Client: The target is the Enterococcus PTS system glucose subfamily IIA component, with this sequence: MIFGKKKGIFSPVKGEFIPLEEVADPVFAQKMMGDGVAVIPSSDEIVSPVVGTVTTIIEQKHALGLTMEGGQEVLVHMGIDTVELNGAPFEVYVKTGDHVEIGTPLAKMDRATVKVAGKDTVIMVIITGQQLNSHKLTKRTSVNQGDELGKL

The starting minibinder is: SPLKFRLRQLRLLKFNVGEQLRIAYRKLRAGNKAVIRKIEDLKAELGALVKEYNEVDIAYQAQIARENQ

Here is the predicted structure of the unmutated complex.
């Protein structure tokens, strides 16, 4: 849907949606970094969950910062403790300053490499500074890339 | 702009405190109870950084609105 996408949060990957509270990392699960959603990926292709601008690429490439047109900060965090892999599973396709739409390719995360290293592959989409106005899903649910998960 | 630069600094500071918290929680799960105070301190630091980010962002948005008049 073209209308309303500017406030929407969409699945960054094909997989299984899980409530953020069910992520196996208390910093994320207790919303210390902010409200959000999580998807256990069944694909290596990670795409933009929002319409916005790339504002930060973390040096180890396991996380990206996006800013939506309304000024909201969005963190896309790929896996748990994957900073320790020093970028090995990640290929980032965007640069700071790039505009992104829902589904714009952001990165590849090689799930096999992450799993061999003993790390959790969950992808988290975190909105800092405010809560989502709506969560479309509240239970573990299969999702496709680009399925709506919530709204600001 | 000084506000825009500060927002960039704050994004990185918040992210880095989050990483330190994750490390500390892993140590706690592994049985190191000495990190409990560090976890409390890091949670307080993260809260302060989030608060400052929101305040600076409000100021930055107001600056942009004035510049676009």
């Amino acid at each position: 849907m073209i209308f309303g996408k500017k406030k929407g949060i969409f699945s960054p990957v094909k997989g299984e949606f899980i409530p953020l509270e069910e992520v196996a990392d208390p910093v994320f699960a207790q919303k210390m970094m902010g409200d959000g959603v999580a998807v256990i990926p069944s694909s290596d292709e990670i795409v933009s969950p929002v319409v916005g601008t790339v504002t930060t690429i973390i040096e180890q490439k396991h996380a990206l910062g996006l800013t939506m047109e309304g000024g909201q900060e969005v963190l896309v965090h790929m896996g748990i403790d994957t900073v320790e892999l020093n970028g090995a599973p990640f290929e980032v396709y965007v640069k700071t300053g790039d505009h992104v739409e829902i589904g714009t390719p952001l990165a590849k995360m090689d799930r096999a490499t992450v799993k061999v290293a003993g790390k959790d592959t969950v992808i988290m989409v975190i909105i800092t500074g405010q809560q989502l106005n709506s969560h479309k899903l509240t239970k573990r649910t299969s999702v496709n890339q680009g399925d709506e998960l919530g709204k600001l | 702009s000084p506000l825009k630069f500060r927002l960039r600094q704050l994004r990185l500071l918040k992210f880095n405190v989050g990483e330190q918290l994750r490390i500390a929680y892993r140590k706690l799960r592994a049985g190191n109870k000495a990190v409990i105070r560090k976890i409390e301190d890091l949670k307080a630091e993260l809260g302060a950084l989030v608060k400052e980010y929101n305040e600076v962002d409000i100021a930055y948005q107001a600056q942009i609105a004035r510049e676009n008049q």

Consultant: All structures and binding outcomes here are computational estimates, and none has been measured.

Client: The first candidate swaps binder R26 for histidine. Where does R26H land relative to the starting design?

Consultant: Below it, by prediction. R26, on the binder's first helix, lies against target D81 and forms salt bridges with both D81 and E84. With histidine, no reliable bound arrangement emerges. Histidine is shorter and mostly uncharged, so it probably cannot satisfy that acidic pair. The starting design remains the incumbent, meaning the best so far, on which each new candidate is built.

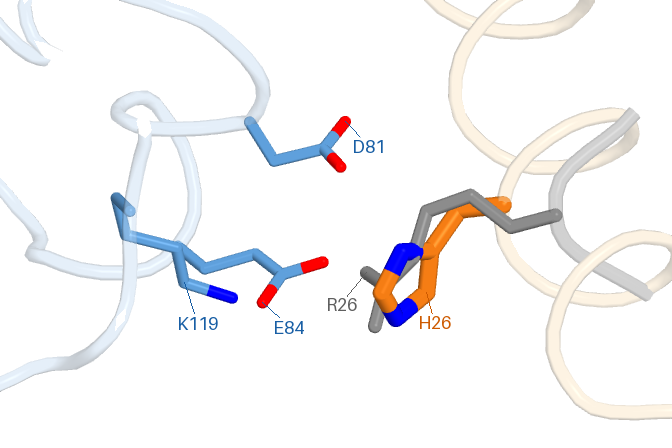
Binder swap R26H, with the old side chain in gray, the new one in orange, and target D81, E84 and K119 in blue. Here and below, any dashes link polar atoms that lie close in one sampled model; only those that persist from model to model count as bonds in the text.

Client: What consequence does N54Q have for binding?

Consultant: Essentially none is predicted. N54, on the binder's second helix, only grazes target G129, while the longer glutamine reaches its backbone with a hydrogen bond. That bond may simply replace one with water, for little net gain. The incumbent keeps N54.

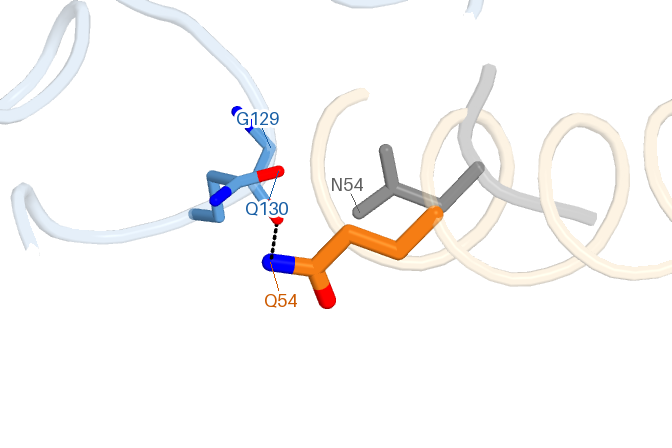
Binder swap N54Q beside target G129 and Q130.

Client: Does Y53N make this a better or a worse binder?

Consultant: A far worse one, as modelled. Binder Y53, on the second helix, rests against target E73, and the asparagine candidate cannot be placed on the target with confidence. A small amide likely cannot replace the reach and broad surface of the aromatic ring. Y53 stays.

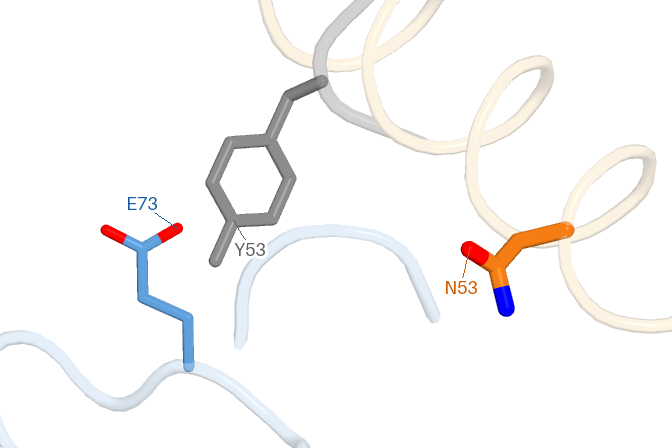
Binder swap Y53N, laid onto the earlier design's pose, beside target E73.

Client: Should Y25W be avoided?

Consultant: Yes, predicted binding drops. Y25, on the binder's first helix, covers a nonpolar patch of target P26, V27 and M32. Tryptophan retains only P26, which suggests its larger ring fits the patch poorly. Elsewhere, binder L21 picks up target M32 and binder R22 gains a hydrogen bond to target H77, but these apparently do not compensate. The swap is dropped.

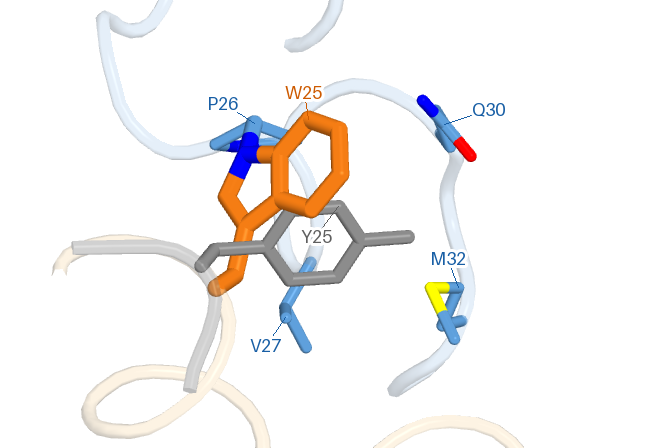
Binder swap Y25W with target P26, V27, Q30 and M32.

Client: Where does the L46V candidate land relative to the incumbent?

Consultant: Below it in the predictions. From the second helix, binder L46 nestles against target M32 and M33. Valine, one carbon shorter, loses M33 and just brushes M32. Being hydrophobic seems insufficient without the length to reach both methionines, so leucine stays.

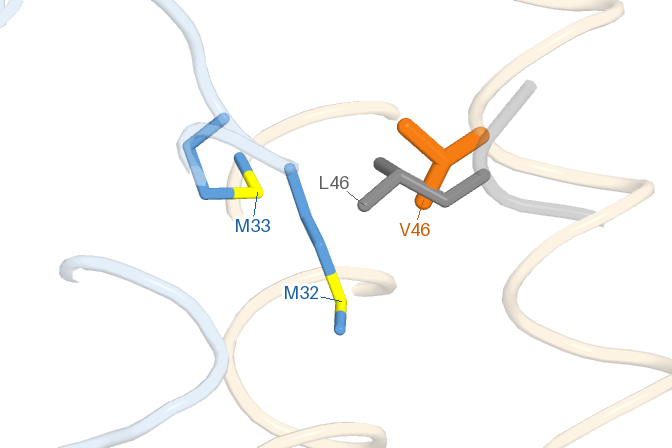
Binder swap L46V beside target M32 and M33.

Client: What does K43R do to binding?

Consultant: Binding is expected to weaken. Binder K43, on the second helix, leans on target M32. Arginine keeps that contact and adds a hydrogen bond to target Q30, but binder Y25 loses its own contact with M32. The bulkier group may disturb neighboring packing that is worth more than the new bond. The incumbent keeps K43.

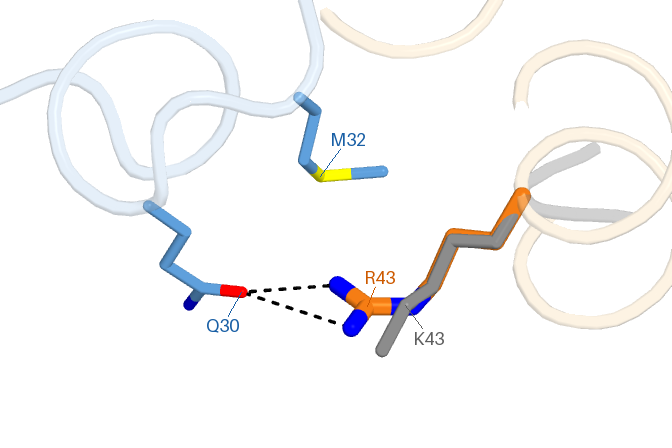
Binder swap K43R beside target Q30 and M32.

Client: Is the binder better or worse with R26Y?

Consultant: Far worse, by prediction. Where arginine pairs with target D81 and E84, tyrosine brings a rigid ring with no positive charge, and the candidate has no dependable docked structure. Taken with the histidine result, this suggests the acidic pair needs a positively charged partner. R26 stays.

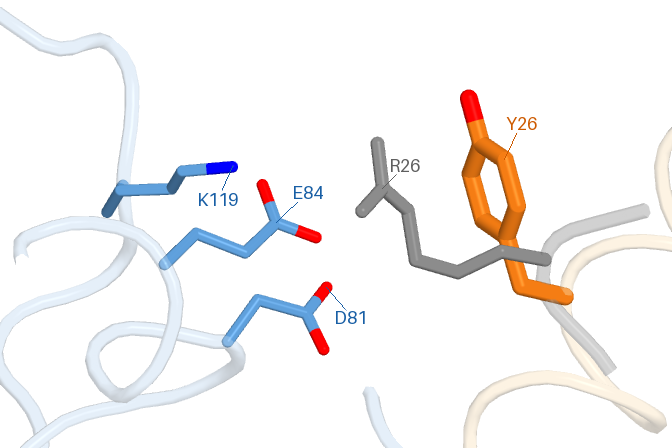
Binder swap R26Y with target D81, E84 and K119.

Client: Should R37Q be avoided?

Consultant: Not necessarily; it is computed to be neutral. Neither arginine nor glutamine at this position on the binder's second helix makes lasting contact with the target, which probably explains the indifference. The incumbent is unchanged.

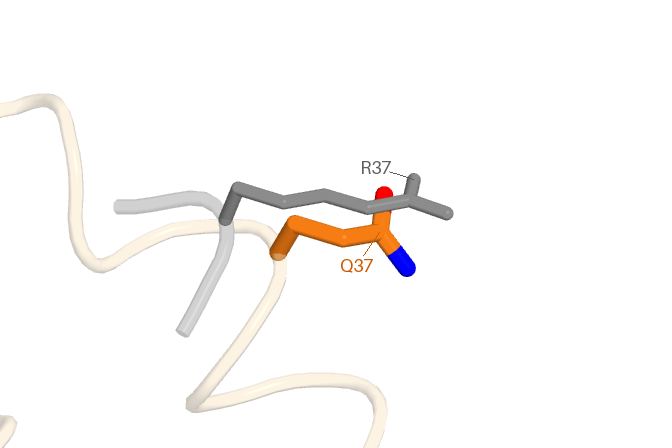
Binder swap R37Q, with no target residue close enough to be drawn.

Client: Where does F15Q stand against the incumbent?

Consultant: Far below it, as modelled. Binder F15, on the first helix, sits among target I58, H62, A63, L75 and H77. With glutamine, no trustworthy placement on the target remains. Those aliphatic side chains and histidine rings suit a nonpolar aromatic, and a flexible polar amide is likely a poor substitute. F15 is retained.

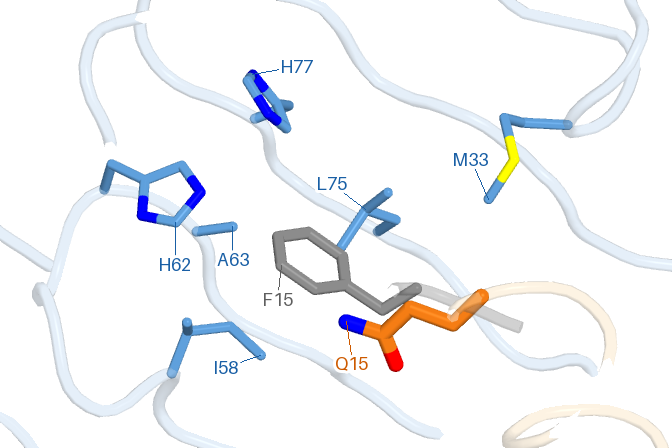
Binder swap F15Q among target M33, I58, H62, A63, L75 and H77.

Client: What consequence does V50I have for binding?

Consultant: Predicted binding becomes stronger. V50, on the binder's second helix, has no consistent contact with the target. Isoleucine adds one carbon and lightly touches target M32 and G129, while binder R11, on the first helix, gains contact with target T55. The new touches are faint, but the extra carbon plausibly helps fill a gap. This candidate becomes the incumbent.

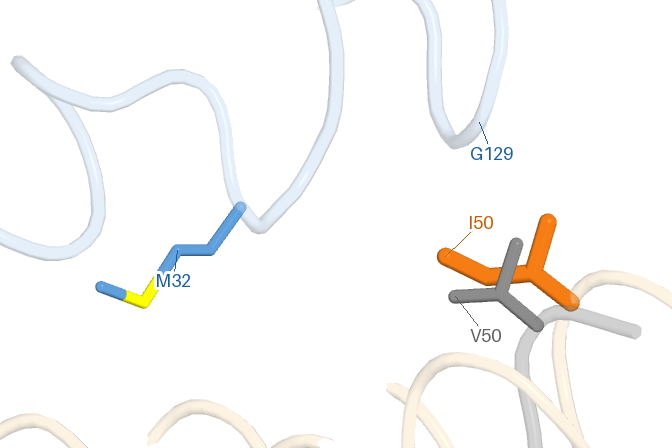
Binder swap V50I beside target M32 and G129.

Client: Does F15Y turn that incumbent into a better or a worse binder?

Consultant: A worse one, the predictions say. In this incumbent, binder F15 contacts target I58, H62, A63 and L75. Tyrosine keeps I58 and forms a hydrogen bond to H62, but gives up A63 and L75. Accommodating the hydroxyl probably shifts the ring away from those nonpolar residues, so phenylalanine stays.

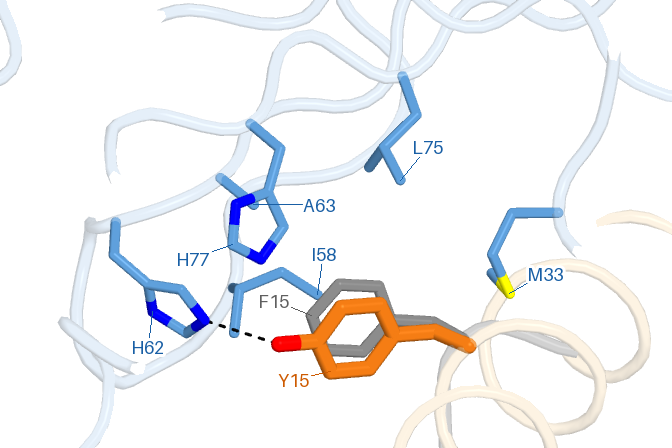
Binder swap F15Y among target M33, I58, H62, A63, L75 and H77.

Client: Is Y25F a swap to avoid?

Consultant: Not necessarily; predicted binding holds level. Phenylalanine covers target P26, V27 and M32 just as tyrosine does. The hydroxyl seems dispensable here, and given the tryptophan result, the size of the ring likely matters more. The incumbent keeps Y25.

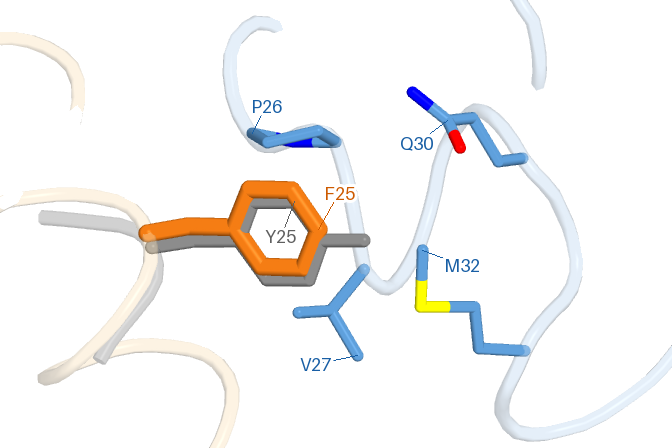
Binder swap Y25F with target P26, V27, Q30 and M32.

Client: Where does R26K land relative to the incumbent?

Consultant: On par, by prediction. Lysine loses arginine's packing against target D81 but preserves the salt bridges to D81 and E84. Since histidine and tyrosine both fall short, the requirement appears to be a positive charge on a long, flexible side chain. With nothing gained, R26 stays.

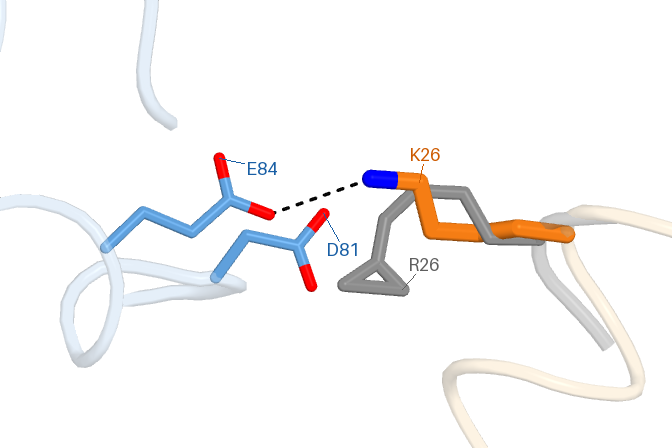
Binder swap R26K beside target D81 and E84.

Client: How does L12K affect binding?

Consultant: Modelled binding becomes weaker. Binder L12, on the first helix, only skims target T56. Lysine finds no stable partner on the target, and neighboring binder R11 loses its contact with target T55. Another positive charge may unsettle R11, though such small contact changes explain the result only partly. L12 is kept.

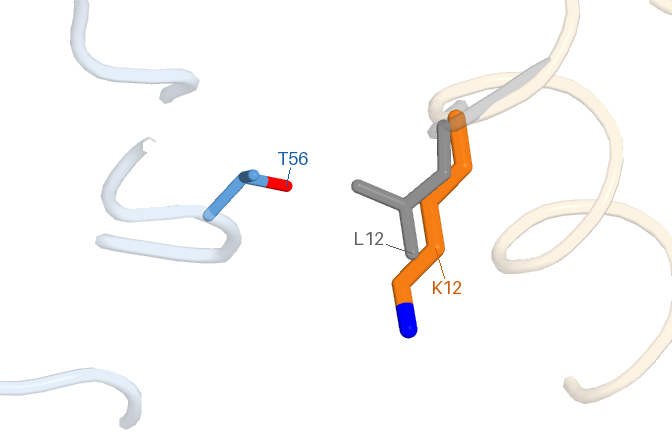
Binder swap L12K beside target T56.

Client: Does G18M make for a better or a worse binder?

Consultant: A better one, as computed. Binder G18, on the first helix, has no side chain and scarcely meets target V27 and M33. Methionine settles against target F28 and M33. Binder R22 also gains salt bridges to target D25 and D81, and binder D57 comes to rest on target G71. Methionine likely fills vacant hydrophobic space, and it may also steady the helix, as glycine is a poor helix former. G18M joins V50I in the incumbent.

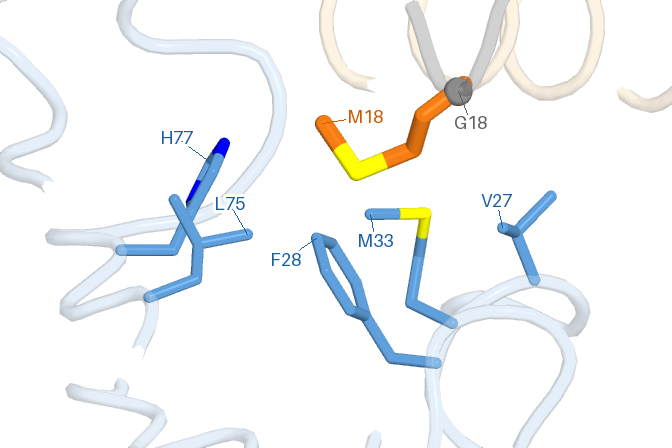
Binder swap G18M among target V27, F28, M33, L75 and H77.

Client: Should D57N be avoided?

Consultant: No, it boosts predicted binding. Binder D57, on the second helix, lies against target G71. Asparagine keeps that contact and adds a hydrogen bond to the backbone of target G70. Its amide can donate to a backbone carbonyl, which a charged aspartate cannot, and that may be the reason. Other contacts could contribute: binder K14 gains a hydrogen bond to target T128, binder Y53 gains one to the backbone of target G71, and binder Q61 meets target G70. D57N is carried forward.

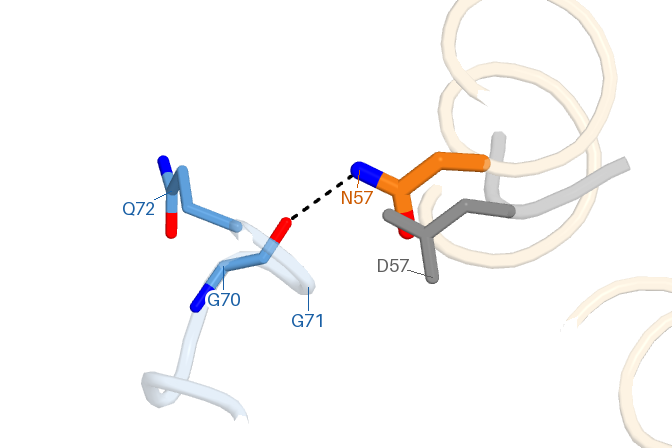
Binder swap D57N beside target G70, G71 and Q72.

Client: Where does the R22H candidate fall relative to this incumbent?

Consultant: Level with it in the predictions. Binder R22, on the first helix, forms salt bridges with target D25 and D81 and lies across target V27 and F28. Histidine keeps the packing and trades the bridges for a hydrogen bond to D25, while binder L21 loses contact with target V27. Charge therefore seems less important here than at binder position 26. R22 stays.

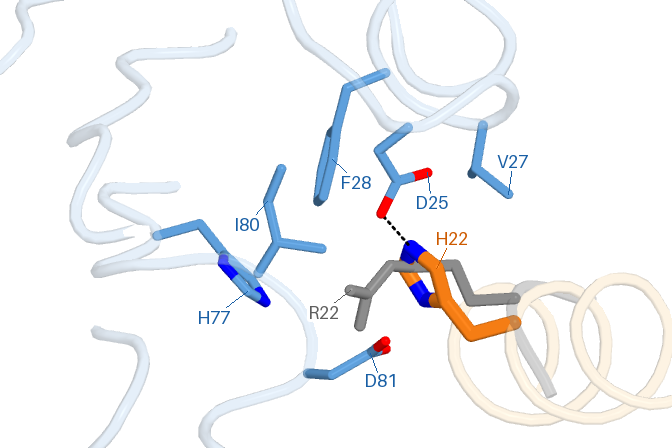
Binder swap R22H among target D25, V27, F28, H77, I80 and D81.

Client: What consequence does Y25F have now that the binder carries M18 and N57?

Consultant: None of note; expected binding is about the same. Either ring again contacts target P26, V27 and M32, so the hydroxyl still appears optional. The incumbent retains tyrosine.

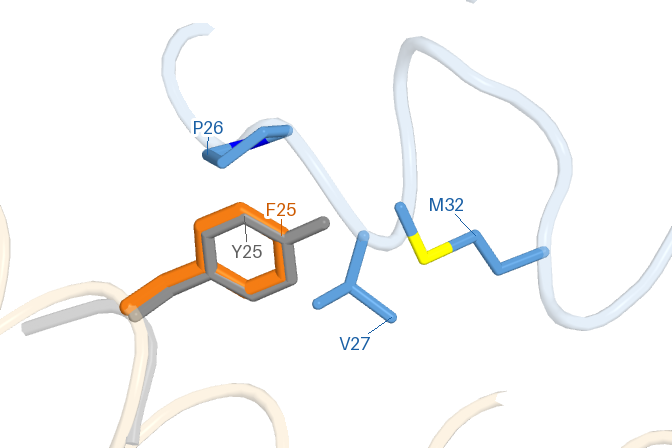
Binder swap Y25F with target P26, V27 and M32.

Client: And does R37Q make this incumbent a better or a worse binder?

Consultant: Neither; it is predicted to stay comparable. Binder position 37 still makes no persistent contact with the target with either side chain, and the swap is not adopted.

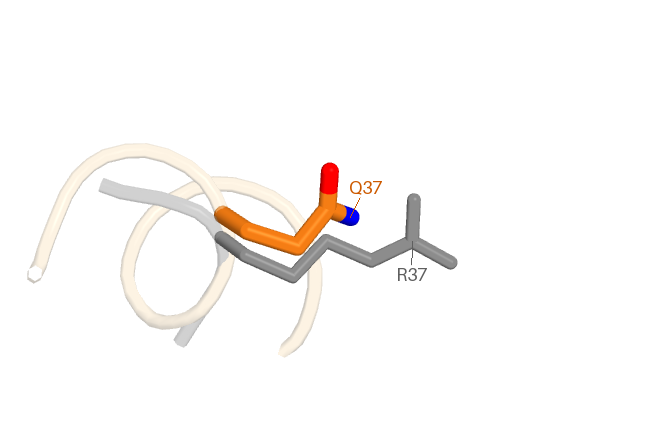
Binder swap R37Q, with no target residue near enough to appear.

Client: Which design comes out best overall?

Consultant: The one carrying G18M, V50I and D57N. It is predicted to bind far better than the starting design, and its interface is modelled with confidence. Its sequence is: SPLKFRLRQLRLLKFNVMEQLRIAYRKLRAGNKAVIRKIEDLKAELGALIKEYNEVNIAYQAQIARENQ

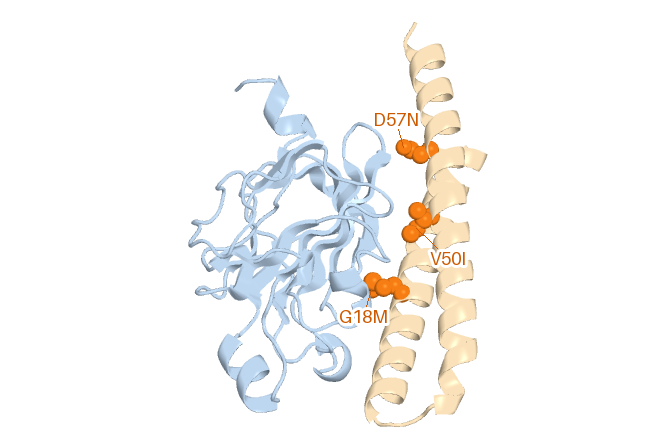
The whole final complex, with the target in pale blue, the binder in pale orange, and the side chains changed by G18M, V50I and D57N as orange spheres.

Client: What does this target want from a binder?

Consultant: The predictions favor closely fitted nonpolar side chains across both binder helices. On the first, that means phenylalanine at 15 against target I58, A63 and L75; methionine at 18 against target F28, M33 and L75; and tyrosine or phenylalanine at 25 over target P26, V27 and M32. On the second, it means leucine at 46 on target M32 and M33, and isoleucine at 50, which in the final design rests on target M33 and G129.

Around that packing, they favor arginine or lysine at binder 26 for target D81 and E84, lysine at 43 alongside target M32, tyrosine at 53 against target E73, and asparagine at 57 to bond with the backbone of target G70. Binder R11 and K14 also engage target E73, though no swap tests them. There is latitude for histidine at binder 22 and glutamine at 37 or 54.

They disfavor glutamine or tyrosine at binder 15, histidine or tyrosine at 26, the smaller valine at 46 or asparagine at 53, the bulkier tryptophan at 25 or arginine at 43, and lysine at 12. A new hydrogen bond alone does not guarantee better predicted binding, especially when it costs existing nonpolar packing.